# Substitutions in a minibinder against an acyl-CoA thioesterase

Our target is an acyl-CoA thioesterase from the Bacteroidota/Chlorobiota group.

Target sequence: MPDAPALLPDDAQHVHTTEIAVRWGDMDAGGHVNNSRFFTYFEEARVDWLGATLDGPLFVDSGPVLAEASCDFKQPLVHPATLVIDVHATLPGTSSLKNIYDAALKDSGERVAVSTAVLVWVDVETGEPVPVPDLNLQ

Starting minibinder, 86 residues: GDPLIIEYKNGYIYVEYKGNKLELNANAEQKMTMRNEELGLYISVKQKDDKIYVTVKDGDKVARVVIDKKDTGVKIIIKELEKEEQ

The two are predicted to dock like this:
């Protein structure tokens, strides 16, 4: 049975959905997807969202870097499976933005993981924080 | 059983426990947390003041490890976590 939607901060809004097919090679010797692989899945979803939202490629003049991440794992993930990752964003600070990722199995709607990431936009040449670009957030 | 493995080498921090793996860039001062509430499992790596703090909780068992960033090449293996005393 599908799980209820994740609890989100009041200022979070859904910005993107990405489907990711779990690969055989994502599994480790224990027969489950290595939990560290989830951060790669969330990064793929984030890049997909930003690519769909911003004009031009990331990291030409500035781009987001990951300052902090957490992940709450709800159940093991095994191949074959398809994840549906819903990407949410809170209203930006000056140079920072929070994403929340809600990953569920496509076939059942069961939640696999919920994750939070703090992103900081930095200048490519200097590494210094810069303002978050216009992401069309309310 | 299931050892806790912590390695700090070449500017990276590696932590592994019960199949859960974290790898962080020590030079970027990243912070990462993994948790599974149903299993009572919590793995956290935080960085402050040239030190790396690793906390692993597994039910009522815990390990807390502090590594000085000057001590590159350290590998720590804790064969079994123990209940927190005190």
């Amino acid at each position: 049975m599908p799980d209820a939607p994740a609890l989100l901060p009041d200022d979070a809004q859904h910005v993107h959905t990405t489907e990711i097919a779990v690969r055989w090679g994502d599994m480790d010797a224990g027969g489950h997807v290595n939990n560290s692989r989830f951060f790669t899945y969330f990064e793929e979803a984030r890049v997909d969202w930003l690519g769909a939202t911003l004009d031009g490629p990331l990291f030409v003049d500035s781009g987001p870097v990951l300052a902090e991440a957490s992940c709450d794992f709800k159940q093991p993930l095994v191949h074959p499976a398809t994840l549906v990752i819903d990407v949410h964003a809170t209203l930006p600070g000056t140079s920072s933005l929070k994403n929340i990722y809600d990953a569920a199995l496509k076939d059942s709607g069961e939640r696999v993981a919920v994750s939070t990431a703090v992103l900081v936009w930095v200048d490519v040449e200097t590494g210094e924080p810069v303002p978050v670009p216009d992401l069309n957030l309310q | 059983g299931d050892p806790l493995i912590i390695e700090y080498k070449n500017g990276y921090i590696y932590v592994e426990y019960k199949g859960n793996k974290l790898e962080l860039n020590a030079n970027a001062e990243q912070k990462m947390t993994m948790r599974n509430e149903e299993l009572g499992l919590y793995i956290s790596v935080k960085q402050k003041d040239d030190k790396i703090y690793v906390t692993v909780k597994d039910g009522d068992k815990v390990a807390r490890v502090v590594i000085d960033k000057k001590d590159t090449g350290v590998k720590i293996i804790i064969k079994e976590l123990e209940k927190e005393e005190q």

Every structure and outcome here is a model's prediction, plausible but untested by experiment.

## N10D/K31R

We begin with the starting binder as our template. Its N10 makes no lasting target contact, while K31 pairs backbone to backbone with target A69. With N10D/K31R, the binder is predicted to bind about as before. D10 stays uninvolved, and R31 adds a backbone bond to target A67 and a salt bridge with E68. Those contacts bring no clear benefit, so we keep the template.

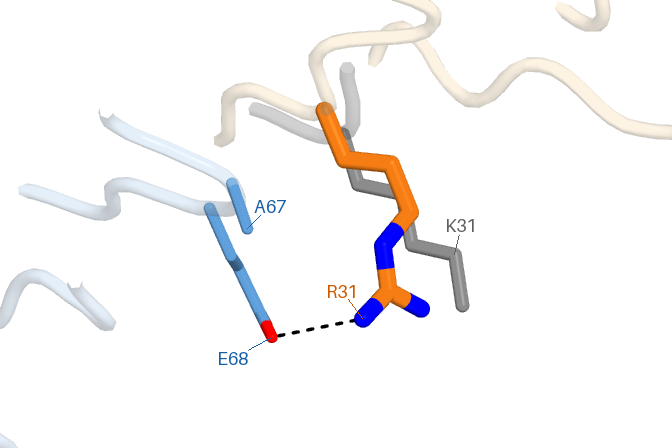
K31R beside target A67 and E68, with the old side chain gray, the new one orange and target residues blue. Throughout, dashed lines are the polar contacts of just the one model drawn; the description keeps to bonds found in a majority of the models.

## K21H/R35W

Binder K21 rests against target N34, and R35 lies against target D72 while bonding to the C71 and F73 backbone. K21H/R35W sharply reduces predicted affinity. The model cannot place this mutant reliably, so contacts offer no explanation.

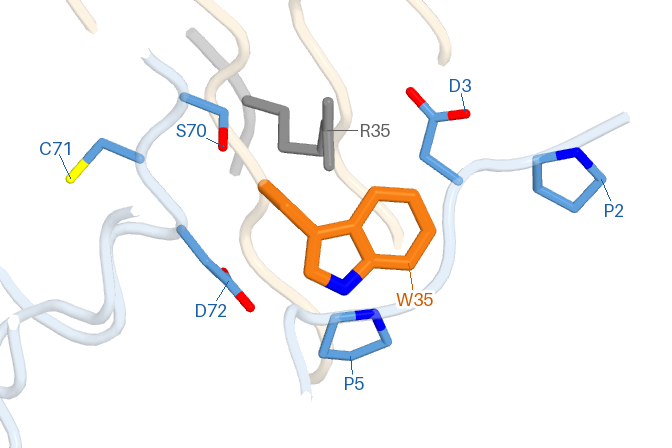
R35W with target P2, D3, P5 and S70 to D72.

## K21N/Q30K

We return to K21, alongside loop residue Q30, which hydrogen-bonds to the backbone of target L66. For K21N/Q30K, the prediction is a gain of affinity. N21 makes a backbone hydrogen bond to target N35, K30 pairs with the A67 backbone, and binder E29 and M32 settle against target L66. Longer strand pairing and better cover for that leucine may explain the gain. This becomes our template.

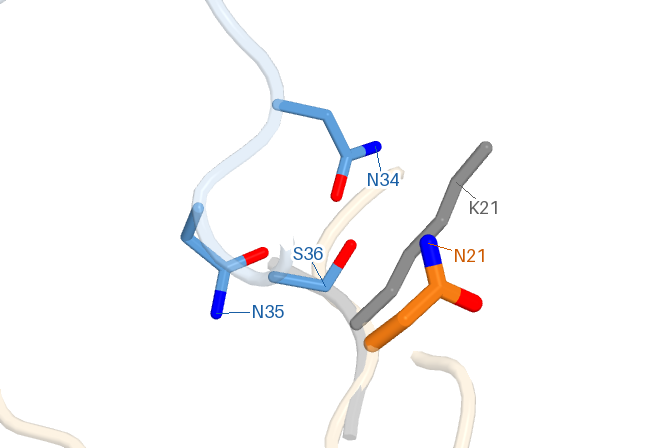
K21N near target N34, N35 and S36.

## N21K/A28G

Binder N21 now holds that bond to target N35, and A28 grazes target L66 and A67. With N21K/A28G, predicted affinity hardly departs from the template's. K21 only brushes target N34 and S36, and G28 loses touch. Binder M32 leaves L66, while M34 gains target S36 and F39. The N21 bond looks dispensable, but the template stays.

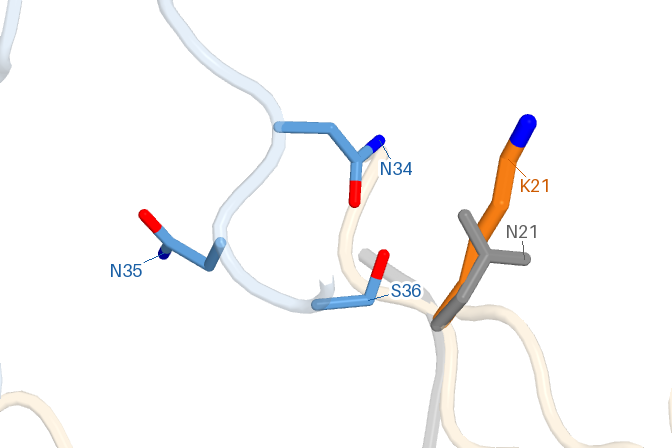
N21K near target N34, N35 and S36.

## L22F/E29K

Binder L22 sits against target F39, and E29 against L66. Swapping in L22F/E29K is expected to leave a much weaker binder. F22 meets target S36 instead, and K29 merely skims A67. Binder K30 also loses its backbone pairing, and M32 its contact with L66. Loosening both hydrophobic sites probably outweighs a new bond from binder E37 to target D72.

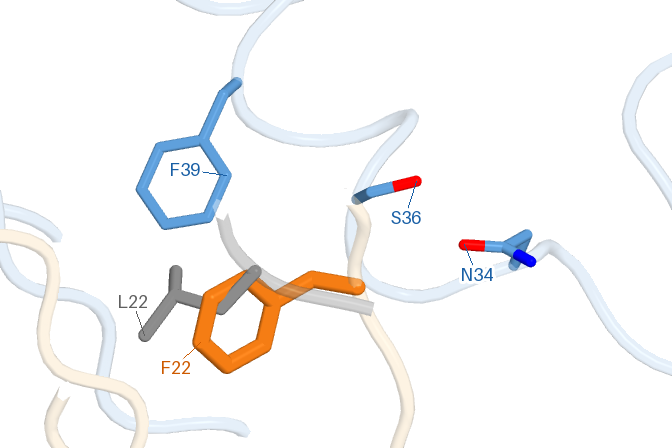
L22F with target N34, S36 and F39.

## N36Q/E38D

Binder N36 and E38 lightly touch target F73 and K74, respectively. Introducing N36Q/E38D should leave predicted binding intact. The longer Q36 reaches F73 properly, while the shorter D38 loses contact. This edge seems to tolerate conservative changes, and we keep the template.

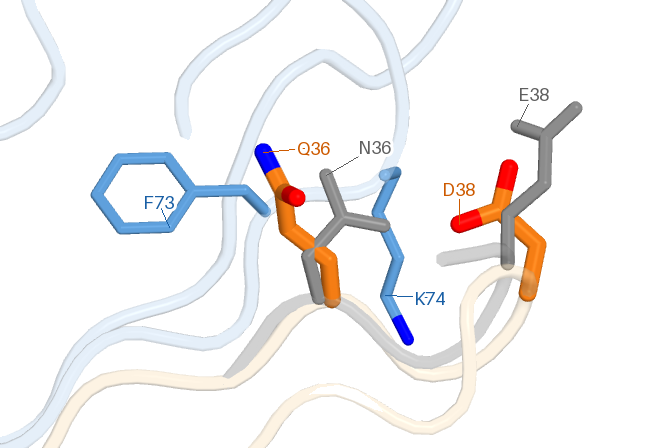
N36Q/E38D beside target F73 and K74.

## N20E/E29M

Binder N20 grazes target N35, and E29 leans on L66. Carrying N20E/E29M, the binder is predicted to bind less readily. E20 hydrogen-bonds to N35, M29 touches L66 and E68, and binder E37 gains target F73 and K74. But binder L22 leaves F39, and M32 leaves L66 and A69. The new polar contacts apparently cannot replace that packing.

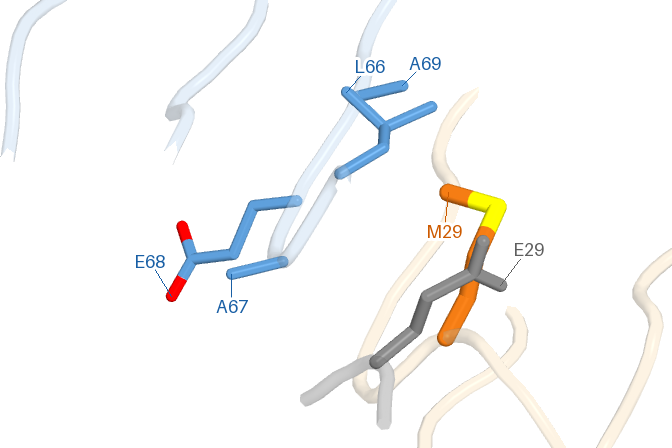
E29M with target L66 to A69.

## A28G/M32V

Binder A28 skims target L66 and A67, while M32 spans F39, L66 and A69. A28G/M32V reduces predicted affinity. G28 still skims the same residues, but V32 reaches only F39. Since A28G appeared earlier in a neutral mutant, the likelier cause is valine being too short to cover this hydrophobic patch.

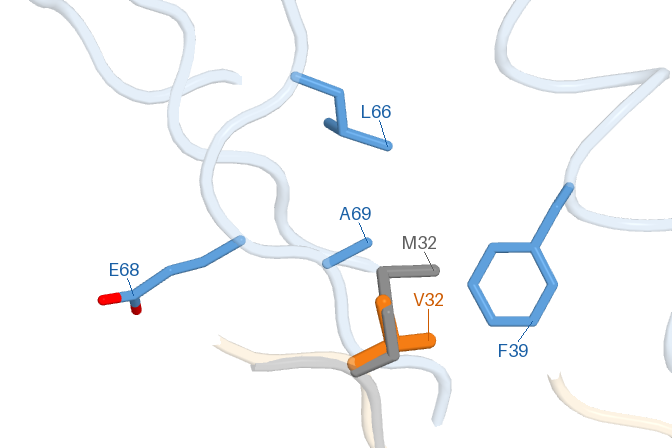
M32V with target F39, L66, E68 and A69.

## L22M/R35H

Binder L22 contacts target F39, and R35 pairs with the C71 and F73 backbone. For L22M/R35H, we get a large predicted loss of affinity. H35 keeps the pairing, but M22 finds no stable contact. That points toward position 22, although neither substitution is tested alone.

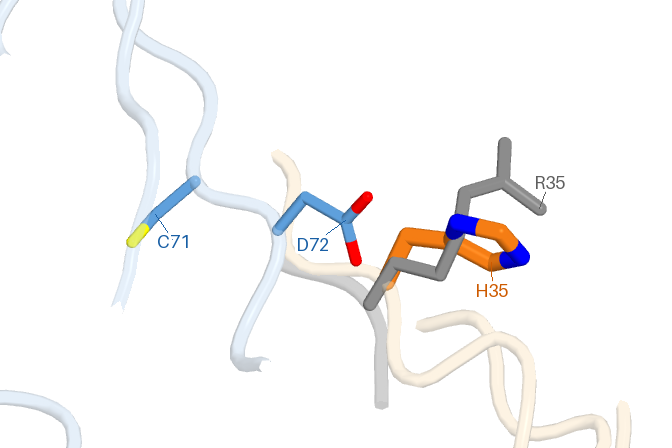
R35H beside target C71 and D72.

## L22H/N36D

Again we change L22, the neighbor of target F39, now with N36, which brushes F73. With L22H/N36D, predicted affinity falls far below the template's. No dependable complex emerges. Polar histidine may be a poor substitute against F39, but we have no contacts to check.

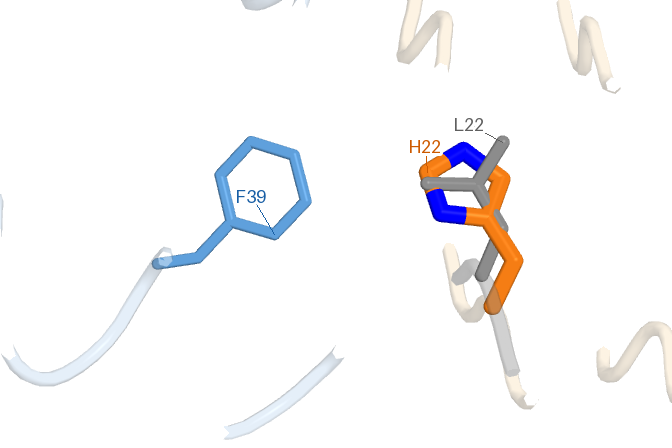
L22H beside target F39.

## A28D/R35T

Binder A28 sits at the fringe of target L66 and A67, and R35 bonds to the C71 and F73 backbone. Swapping in A28D/R35T should leave an equally good binder, by prediction. D28 remains marginal. T35 preserves the pairing and hydrogen-bonds to target D72, which binder E37 also engages. Arginine thus seems optional here, though the template stays.

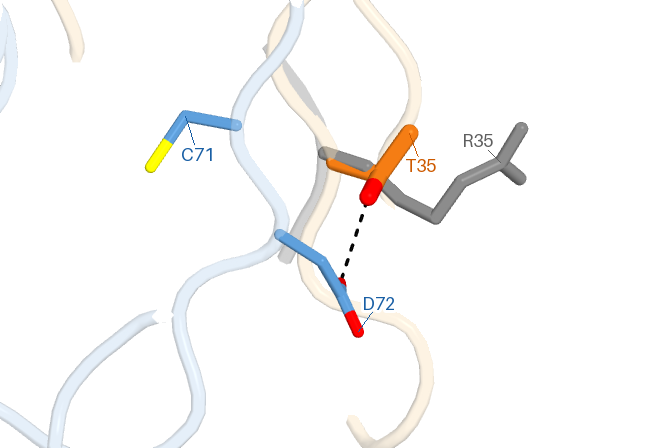
R35T beside target C71 and D72.

## N21Y/K31R

Binder N21 bonds to target N35, while K31 lies against E68 and pairs with A69. Introducing N21Y/K31R lowers predicted binding. Y21 rests on target N34 instead, R31 again gains the A67 bond and E68 salt bridge, and binder M32 leaves L66. Tyrosine is the likelier cause, since K31R was tolerated on the starting template.

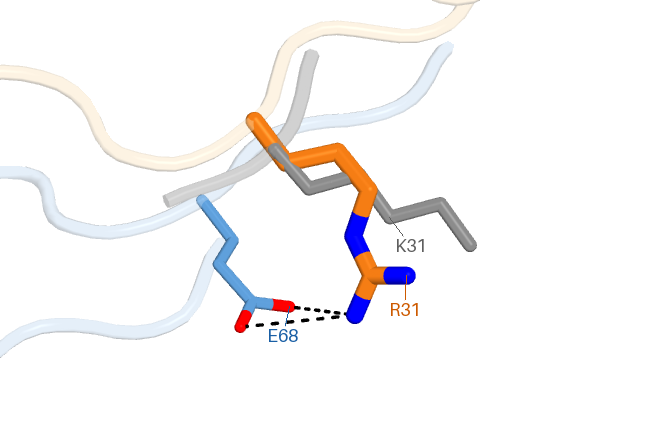
K31R beside target E68.

## N20E/K30E

Binder N20 has only a glancing contact with target N35, and K30 pairs with the A67 backbone. With N20E/K30E, the binder is expected to bind less readily. E20 hydrogen-bonds to N35, and E30 keeps the pairing but brings a negative charge close to target E68. Repulsion is plausible, although N20E has now appeared in both this decline and an earlier one.

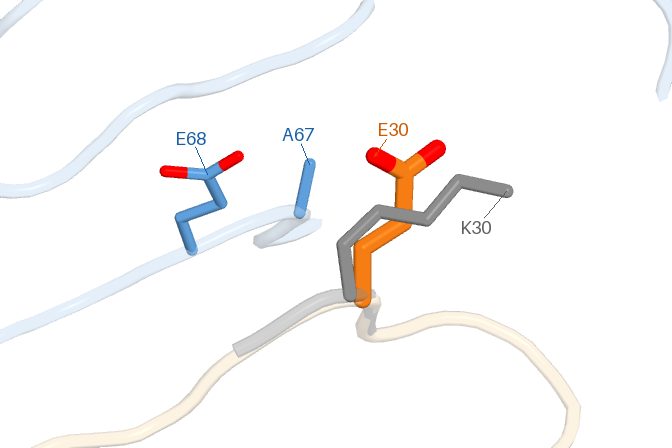
K30E with target A67 and E68.

## L22V/R35Y

Binder L22 meets target F39, and R35 pairs with C71 and F73. L22V/R35Y greatly reduces predicted affinity. Y35 keeps the pairing, touches target D72 and reaches P2 through P5, hydrogen-bonding to the D3 and A4 backbone. V22, however, loses its target contact. A possibly mobile chain end may be a poor exchange for F39.

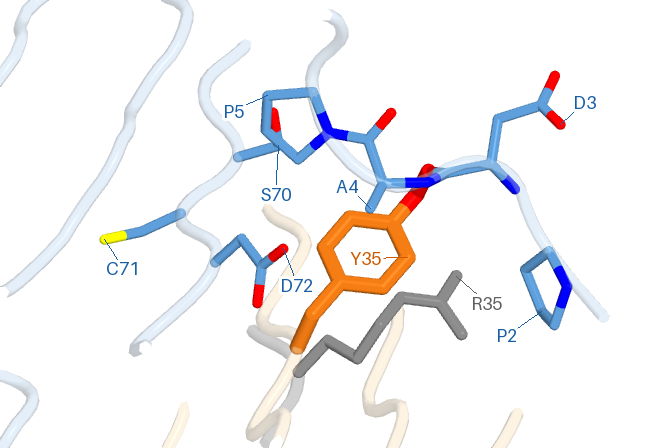
R35Y with target P2 to P5 and S70 to D72.

## A28S/T33I

Binder A28 grazes target L66 and A67, while T33 lies over S70 and pairs with A69 and C71. For A28S/T33I, the model predicts a gain of affinity. Both new residues keep the old contacts, and binder K31 gains a salt bridge with target E68. Isoleucine suits a strand and may steady this one, but we cannot separate the substitutions. This becomes our template.

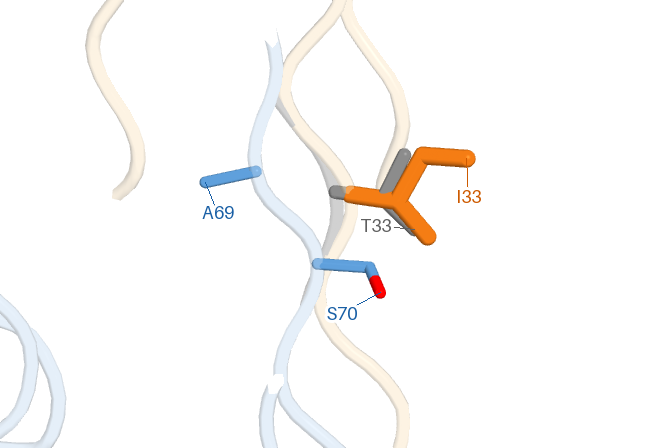
T33I beside target A69 and S70.

## M32W/I33Y

Binder M32 covers target F39, L66 and A69, and I33 rests on S70 within the paired strand. With M32W/I33Y, predicted affinity drops far below the template's. The mutant cannot be positioned with confidence. Adjacent large rings may crowd the strand, but that is conjecture.

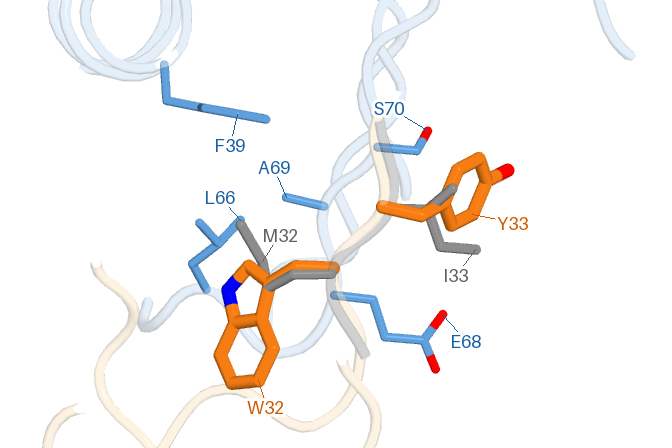
M32W/I33Y with target F39, L66 and E68 to S70.

## M34W/R35Y

Binder M34 lies against target F73, and R35 now adds a salt bridge with D72 to its backbone pairing. Swapping in M34W/R35Y is predicted to leave a far weaker binder. The model settles on no reliable arrangement. Bulk may again be responsible, and tyrosine also gives up the charge facing D72.

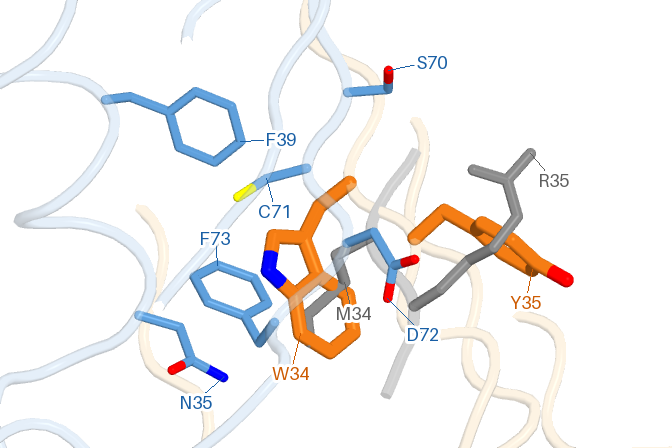
M34W/R35Y with target N35, F39 and S70 to F73.

## N20H/K30V

Binder N20 brushes target N35, and K30 pairs with A67. Introducing N20H/K30V lowers predicted binding steeply. H20 remains marginal, while V30 trades the pairing for contact with target L66. Binder E29 and M32 both leave L66, and K31 loses its salt bridge. The loop seems to be reseated unfavorably, despite new bonds from binder N21 to target N34 and S36.

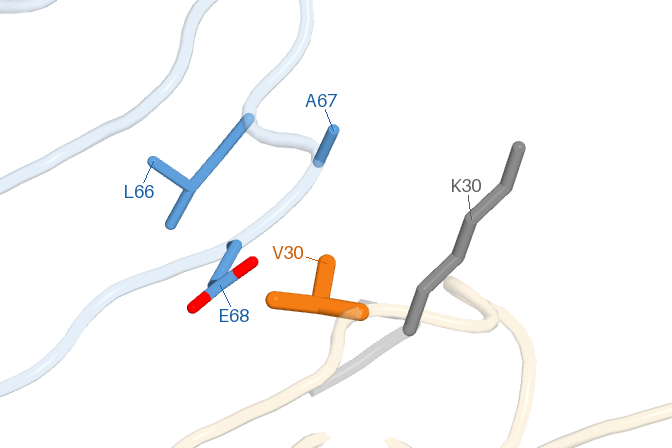
K30V with target L66 to E68, the old binder laid onto the new pose.

## E29K/N36T

Binder E29 leans on target L66, and N36 grazes F73. With E29K/N36T, the binder is predicted to bind far less readily. There is no trustworthy complex to explain why, though the earlier mutant carrying E29K also fared badly.

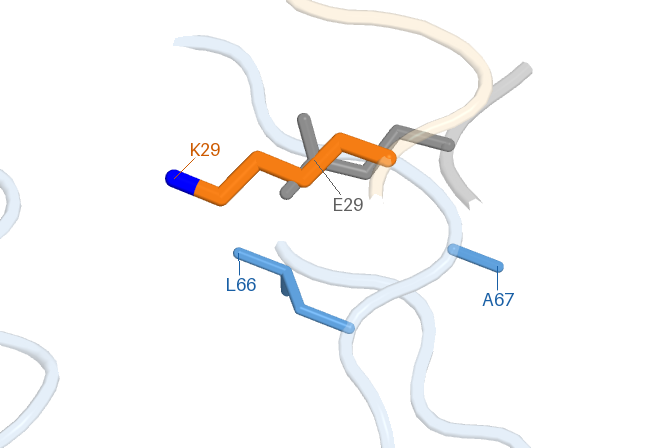
E29K near target L66 and A67.

## What this target wants from a binder

Our best design carries K21N/A28S/Q30K/T33I. Its interface is modelled with confidence, and it is predicted to bind far better than the start.

Final sequence: GDPLIIEYKNGYIYVEYKGNNLELNANSEKKMIMRNEELGLYISVKQKDDKIYVTVKDGDKVARVVIDKKDTGVKIIIKELEKEEQ

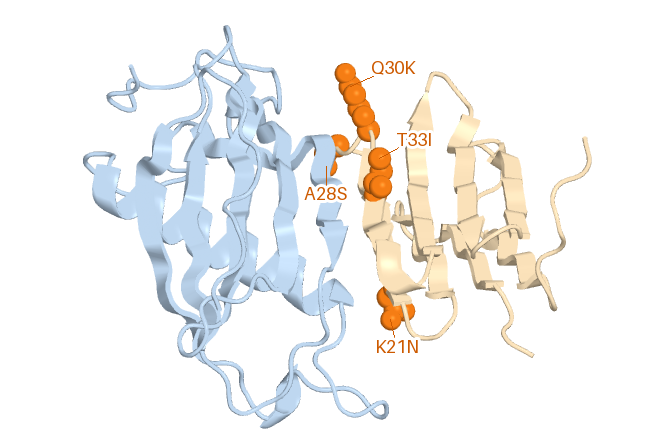
The final complex, with the target pale blue, the binder pale orange and side chains that differ from the start as orange spheres.

The predictions favor a binder strand that pairs edge to edge with the target's, using positions 30, 31, 33 and 35 to bond to target A67, A69, C71 and F73. Hydrophobic side chains support it: leucine at 22 against target F39, a long, flexible methionine at 32 across F39, L66 and A69, and methionine at 34 against F73. The favored design also has isoleucine at 33 over target S70 and glutamate at 29 against L66.

Positive residues at binder 31 and 35 complement target E68 and D72, although threonine serves at 35 too. Asparagine or lysine suits position 21, and position 28 accepts several small residues.

The predictions argue against replacing binder N20, L22 or E29, shortening M32, putting an acid or valine at 30, or placing aromatic rings at 21 or along 32 to 35. Substitutions always came in pairs, so these individual preferences remain inferences. Above all, the predictions favor preserving the strand pairing and its hydrophobic support over adding contacts at the edges.